Engineer: The target is a ParB/Sulfiredoxin domain-containing protein: MGDVAISNYNIVTLPVAQLRPSEEIELERAQMLAQVIAEEGRWTQPILVECSQSVIMDGHHRHFCATTLNLSFVPCVVLSYDDPNLDVTYWRDSTPVDVEQIIKAGLSGDLMKSKTTRHRLHVQLPSCSVDLNELK

The starting binder is a nanobody: QVQLQESGGGLVQAGGSLRLSCAASGYTVSSAKNGWYRQAPGKEREFVAAISREGDTAYADSVKGRFTISRDNAKNTVYLQMNSLKPEDTAVYYCAALVLTPSLKLYWGQGTQVTVSS

The predicted pose of the binder on its target:
């Protein structure tokens, strides 16, 4: 019998207004996603958020959906760029990403284009299934 | 200035072992997240392994159990021990460091070729 390595990542509920997007969204995709989430009635995929400034790493469309659905809170996983499981690249080229640019975009609101950066966590995230009524 | 210099690449038979070194200057390896990536011809550069400032490690699924990242703070050097090598491991291996000086930036080495023959 081997021990199962369980992720040490916790899902925390954060105010939607606290999160700082770093990228633009694709409106039609976001509207379709909002409809899917509303139909399911549950939030299942946490947003990945940078620990010091609450800049969104992954989940920009879900963040927009939370606003569209009049949610006050959203499930998140808070990460440091120091996390060895976290990898970040550009979607459209193989050069190393400038993490400073991501943080500055979130702080300034001068958003990068949709699908500029790709944040990957190389472990499985904990399960998430939160009733939308609990996020209002 | 931050500089990263890889060494230890070469030709090795499948099933063999190789140890890559990344000599760092301009920062202390224990003060940064250090990592290894690789890129085969015609493919995207992919994550291999990383070690955090506190020494926590992570590995891509494809290398877990075969590769070990480590560092020697006295030599200011990061290592990648590669065991049970497969032809699929053939790539240019890059050392990377995410360093705060004074803003947070990712730095890269020039790469070292690893070729695993069948």
């Amino acid at each position: 019998m081997g021990d199962v390595a369980i992720s040490n990542y916790n899902i925390v509920t954060l105010p939607v207004a606290q999160l700082r997007p770093s990228e633009e969204i694709e409106l039609e995709r976001a509207q379709m996603l909002a409809q899917v989430i509303a139909e399911e009635g549950r939030w299942t995929q946490p947003i990945l958020v940078e620990c010091s400034q609450s800049v969104i790493m992954d989940g920009h469309h879900r963040h927009f959906c939370a606003t569209t659905l009049n949610l006050s809170f959203v499930p998140c996983v808070v990460l440091s760029y120091d996390d060895p499981n976290l990898d970040v690249t550009y979607w459209r080229d193989s050069t190393p990403v400038d993490v400073e640019q991501i943080i500055k975009a979130g702080l300034s609101g001068d958003l990068m284009k949709s699908k500029t950066t790709r944040h990957r966590l190389h472990v499985q995230l904990p399960s998430c299934s939160v009733d939308l009524n609990e996020l209002k | 200035q931050v500089q990263l210099q890889e060494s230890g690449g070469g030709l090795v038979q499948a099933g063999g072992s190789l140890r890559l070194s990344c000599a760092a200057s301009g920062y202390t390896v224990s003060s940064a997240k250090n990592g290894w990536y690789r890129q085969a011809p015609g493919k995207e550069r992919e994550f291999v392994a990383a070690i955090s400032r506190e020494g926590d490690t992570a590995y891509a699924d494809s290398v877990k159990g075969r590769f070990t990242i480590s560092r020697d703070n006295a030599k200011n050097t990061v290592y990648l021990q590669m065991n049970s090598l497969k032809p699929e491991d053939t790539a240019v291996y890059y050392c990377a460091a995410l360093v705060l000086t004074p803003s947070l930036k990712l730095y890269w080495g020039q790469g070292t070729q690893v070729t695993v023959s069948s």

Where do they meet?

Analyst: Mainly along target residues Y81 to E100, with both chains numbered sequentially rather than by an antibody scheme. The binder's CDR1 and CDR2 face the loop holding D82 and P84, its framework meets strand residue D87, and CDR3 reaches helical V99 and E100. All structures and binding outcomes here are computational estimates, not measurements. Each candidate is compared with the parent sequence, the best design so far.

Engineer: Does S52Y, in CDR2, weaken binding?

Analyst: Yes, predicted binding is far weaker. The serine rests against target P84, whereas the tyrosine candidate has no reliable placement. The ring may be too large to fit beside that loop, so S52 stays.

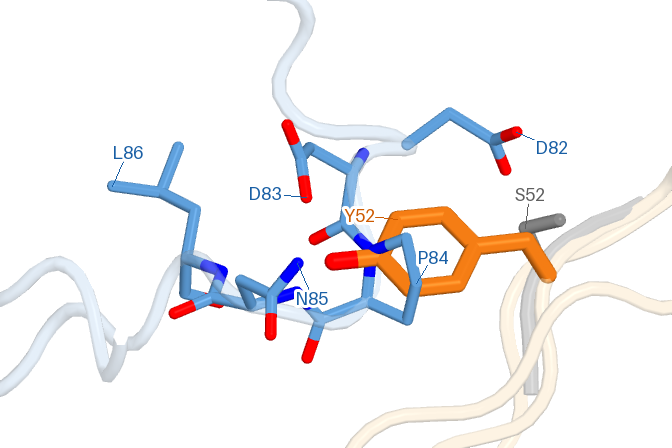
S52Y is overlaid on the parent's pose, with the old side chain gray, the new one orange and target residues D82 to L86 blue. These views use one predicted model apiece and draw its polar contacts as dashes; the text counts only contacts that most of the models share.

Engineer: True or false: R53N, next along CDR2, binds less tightly than the parent sequence.

Analyst: True, far less tightly in the prediction. Arginine lies against target D82, forming a salt bridge and a hydrogen bond from its own backbone. Asparagine is shorter and neutral, which may explain why no convincing complex emerges.

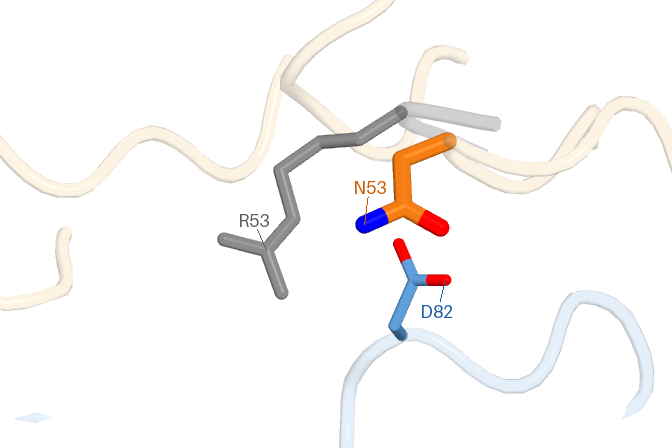
R53N is shown with target D82.

Engineer: Can you tell me whether R53Y damages the interface?

Analyst: Yes, predicted binding suffers badly, and the binder's position becomes uncertain. Tyrosine offers bulk and a hydroxyl but no positive charge for target D82, so size alone seems a poor substitute. R53 remains.

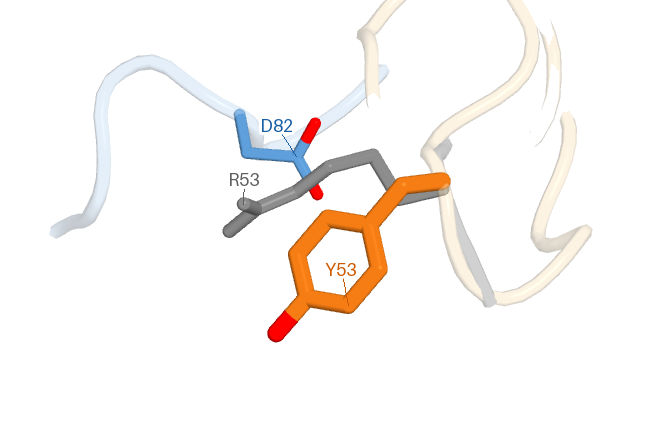
R53Y is shown with target D82.

Engineer: Is S52M predicted to improve on the parent sequence?

Analyst: No, it is a large step backward. A flexible, nonpolar methionine could in principle suit target P84, but the serine's contact gives way to an unsettled complex. Lack of room is again plausible.

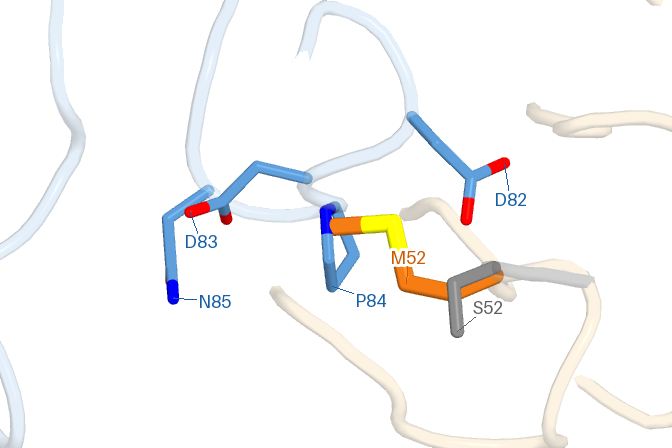
S52M is overlaid on the parent's pose beside target D82 to N85.

Engineer: Does A50Y, also in CDR2, make a weaker binder?

Analyst: Yes, it is expected to be much weaker. Alanine's methyl group sits against target P84, and with tyrosine no dependable binding mode appears. The ring probably crowds a close fit, so the parent keeps A50.

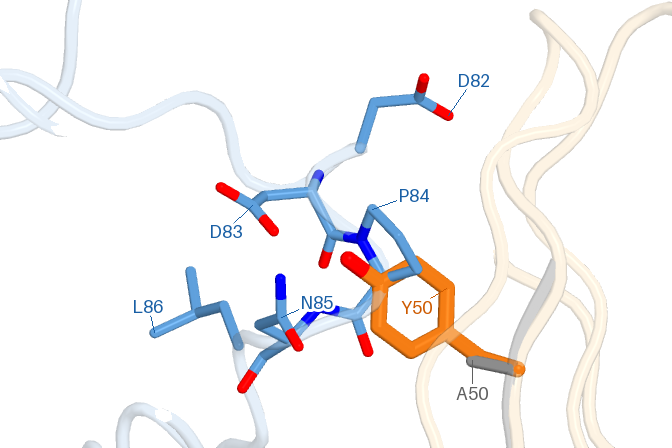
A50Y is overlaid on the parent's pose beside target D82 to L86.

Engineer: True or false: A58F loosens the binder's hold.

Analyst: True, by a wide computed margin. This CDR2 alanine touches target P84 and N85, while the phenylalanine candidate cannot be placed with confidence. Added hydrophobic surface presumably helps only where there is space for it.

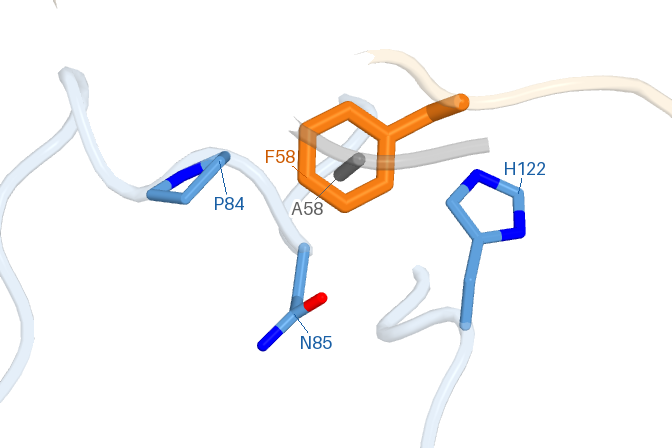
A58F appears with target P84, N85 and H122.

Engineer: Would S52K harm the interface?

Analyst: Yes, modelled binding suffers greatly. Lysine might seem a partner for nearby target D82, yet exchanging the serine at target P84 leaves no trustworthy arrangement. Aromatic, nonpolar and charged replacements all fail here, which points to their shared trait of being larger.

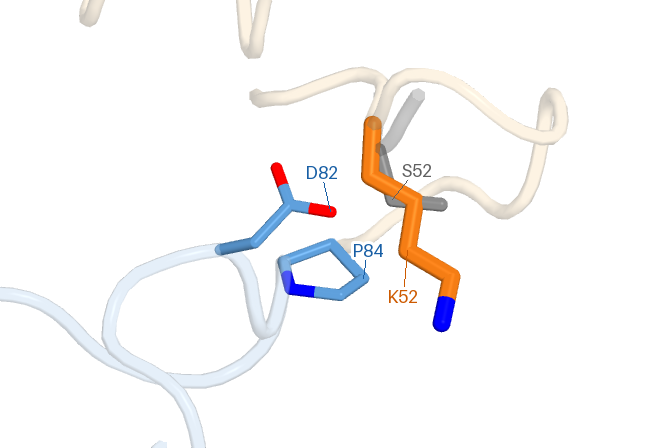
S52K appears with target D82 and P84.

Engineer: Is K105R/L106Q, in CDR3, a predicted improvement?

Analyst: Yes, and it becomes the parent sequence. K105 has no consistent partner, whereas arginine lies against target D98. L106 only grazes target P96 and V97, whereas Q106 makes a backbone-to-backbone hydrogen bond with V97. Binder S52 also gains contact with target D82. CDR3 may be seated better, though this pair alone cannot show which replacement matters.

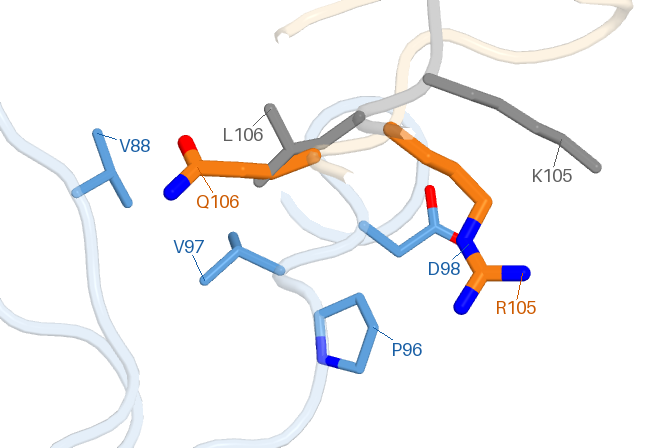
K105R/L106Q is shown with target V88, P96, V97 and D98.

Engineer: Does A58Y weaken this new parent?

Analyst: Yes, predicted binding falls sharply. Alanine fits against target P84 and N85, but tyrosine yields no credible docking. As with phenylalanine, the ring probably takes too much room, and a hydroxyl does not rescue it.

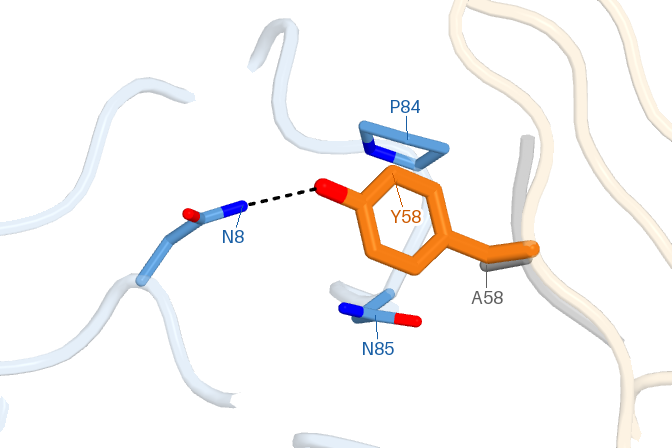
A58Y is shown with target N8, P84 and N85.

Engineer: True or false: R53L/R105Y binds less tightly than the parent sequence.

Analyst: True, much less tightly as modelled, with no well-defined complex. It removes both the arginine that pairs with target D82 and the one touching target D98. Earlier results at position 53 make leucine a suspect, but the two effects are not separated.

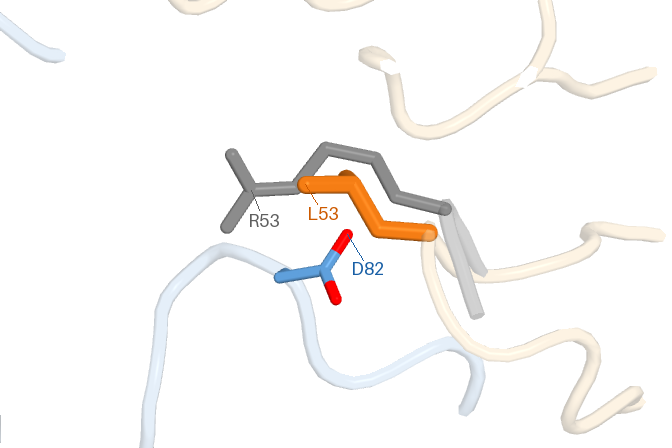
R53L is shown with target D82.

Engineer: Can you say whether S103H, in CDR3, damages the interface?

Analyst: No, it is predicted to benefit binding and is carried forward. Serine merely touches target E100, while histidine keeps that contact and adds a hydrogen bond, plausibly because it reaches farther toward the carboxylate. Binder L104 also gains contact with E100, and binder L98 with target V99.

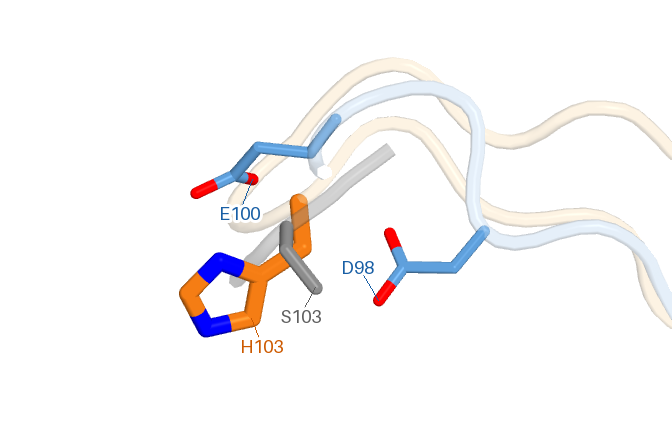
S103H appears with target D98 and E100.

Engineer: Is the reversion R105K expected to be an improvement?

Analyst: No, it is roughly equal, so R105 stays. In this comparison either side chain only brushes target V97 and D98. Since lysine serves about as well, L106Q probably accounts for most of the earlier paired gain.

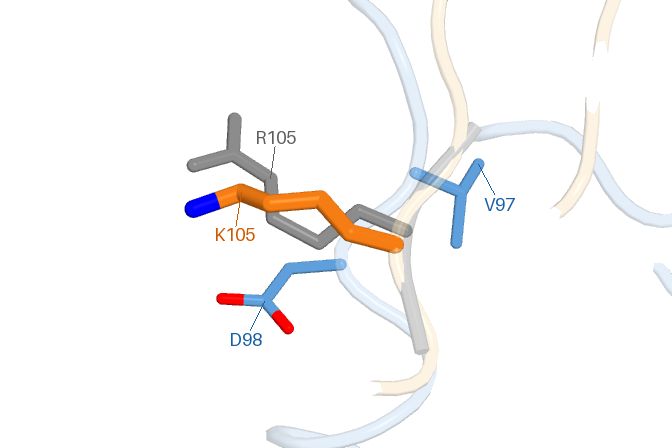
R105K appears with target V97 and D98.

Engineer: Does S52M/H103N make the nanobody a weaker binder?

Analyst: Yes, far weaker by prediction, and its placement is unresolved. In the parent, S52 touches target D82 and P84, and H103 hydrogen-bonds to target E100. S52M is already very damaging alone, so this says little about asparagine at 103.

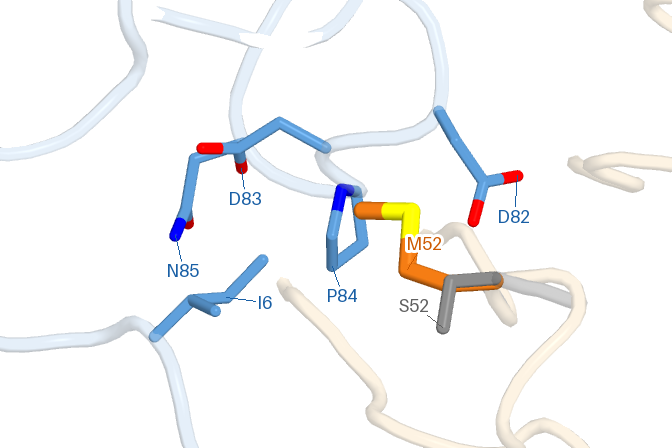
S52M is overlaid on the parent's pose beside target I6 and D82 to N85.

Engineer: True or false: H103F/R105I holds the target less tightly.

Analyst: True, with a large predicted loss. Phenylalanine still touches target E100 but cannot make histidine's hydrogen bond, and isoleucine loses arginine's faint contact with target V97 and D98. Binder L104 parts from E100, while binder Q106 loses its hydrogen bond to the target's V88 backbone and its contact with P96. Two nonpolar side chains probably suit this acidic patch poorly, though neither can be blamed alone.

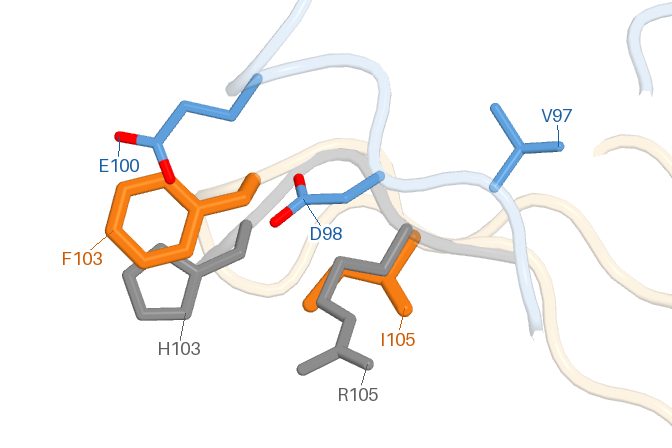
H103F/R105I is shown with target V97, D98 and E100.

Engineer: Would D56K, in CDR2, hurt the interface?

Analyst: No, computed binding holds about level, and the parent keeps D56. Aspartate skims target V4, I6 and P84, and lysine skims only P84. Binder L104 loses contact with target E100 at no evident cost. Position 56 seems too peripheral for a charge reversal to matter.

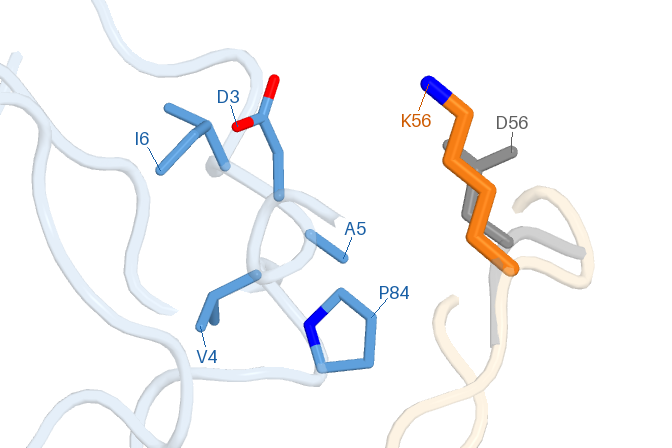
D56K is shown with target D3 to I6 and P84.

Engineer: Is A58G predicted to improve on the parent sequence?

Analyst: Yes, and it is adopted. Glycine has only glancing contact with target P84 and N85, where alanine sits against both, and binder L104 loses contact with target E100. The contacts therefore do not explain the gain. Relief of crowding or added backbone freedom is possible, and would fit the failure of both aromatic rings here.

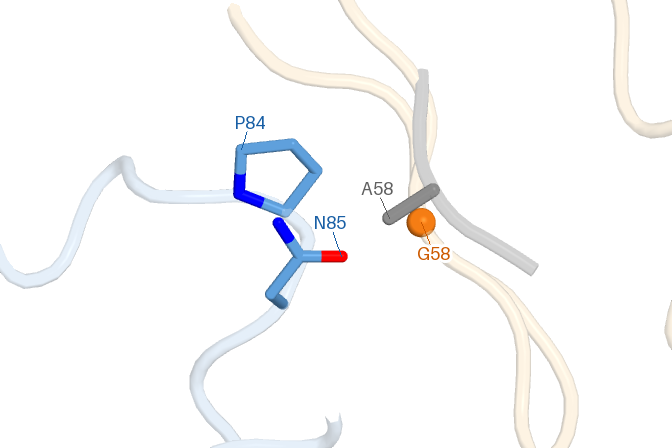
A58G appears with target P84 and N85.

Engineer: Does K33Q, in CDR1, weaken binding?

Analyst: Yes, severely in the prediction, leaving no reliable bound arrangement. Lysine lies against target D82 and hydrogen-bonds to the backbone of Y81, D83 and L86. Its charged amino group can gather several carbonyl oxygens at once, which shorter, neutral glutamine probably cannot match.

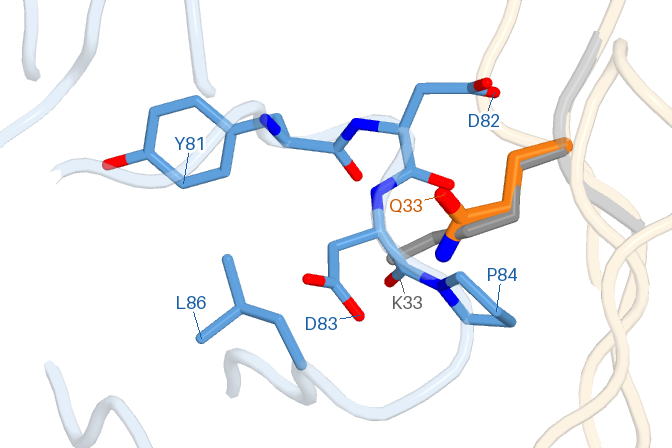
K33Q is overlaid on the parent's pose beside target Y81 to P84 and L86.

Engineer: True or false: Q106W binds less tightly than the parent sequence.

Analyst: True, predicted binding is weaker, though the drop is less drastic. Tryptophan still contacts target P96 and V97 and hydrogen-bonds to the V97 backbone. However, it loses glutamine's bond to the target's V88 backbone and the main-chain pairing with V97. The slimmer amide seems better able to link those two segments, so Q106 stays.

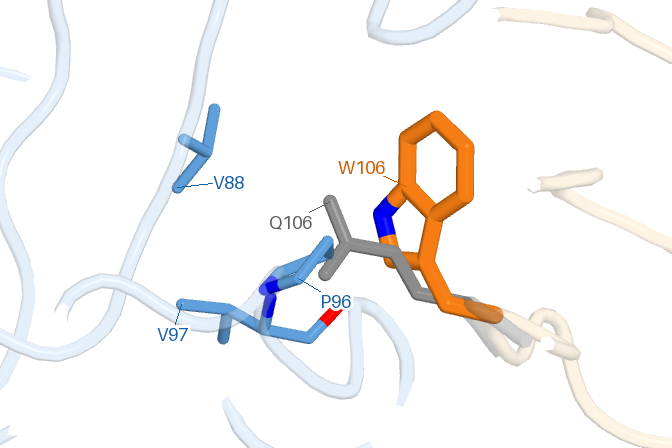
Q106W appears with target V88, P96 and V97.

Engineer: Which design is best overall?

Analyst: A58G/S103H/K105R/L106Q, which has a confidently modelled interface and is predicted to bind far better than the starting nanobody: QVQLQESGGGLVQAGGSLRLSCAASGYTVSSAKNGWYRQAPGKEREFVAAISREGDTGYADSVKGRFTISRDNAKNTVYLQMNSLKPEDTAVYYCAALVLTPHLRQYWGQGTQVTVSS

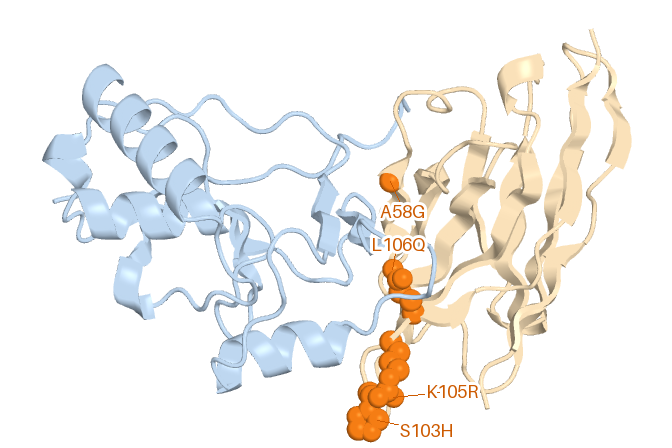
The final complex shows the target in pale blue and the binder in pale orange, with side chains that differ from the start as orange spheres.

Engineer: What does this target want from a binder?

Analyst: At the target's Y81 to L86 stretch, the predictions favor two positive anchors with small neighbors. Binder K33 engages the backbone and R53 pairs with target D82, while A50, S52 and G58 appear to leave room for target P84.

Along the target's P96 to E100 segment, they favor hydrogen bonding from CDR3: histidine at 103 for target E100, and glutamine at 106 for the backbone of target V88 and V97. Binder R105 forms a salt bridge with target D98 in the final model, although lysine does about as well when compared.

Other final contacts are untested by replacement. Binder L98 and L104 cover target V99, and binder W108 meets target P96. Binder Y37 and F47 contact target D87, binder E44 pairs with target R118, and binder K64 bonds to the target's H122 backbone.

The predictions argue against bulk at binder positions 50, 52 and 58, neutral replacements at 33 and 53, tryptophan at 106, and making 103 and 105 nonpolar together.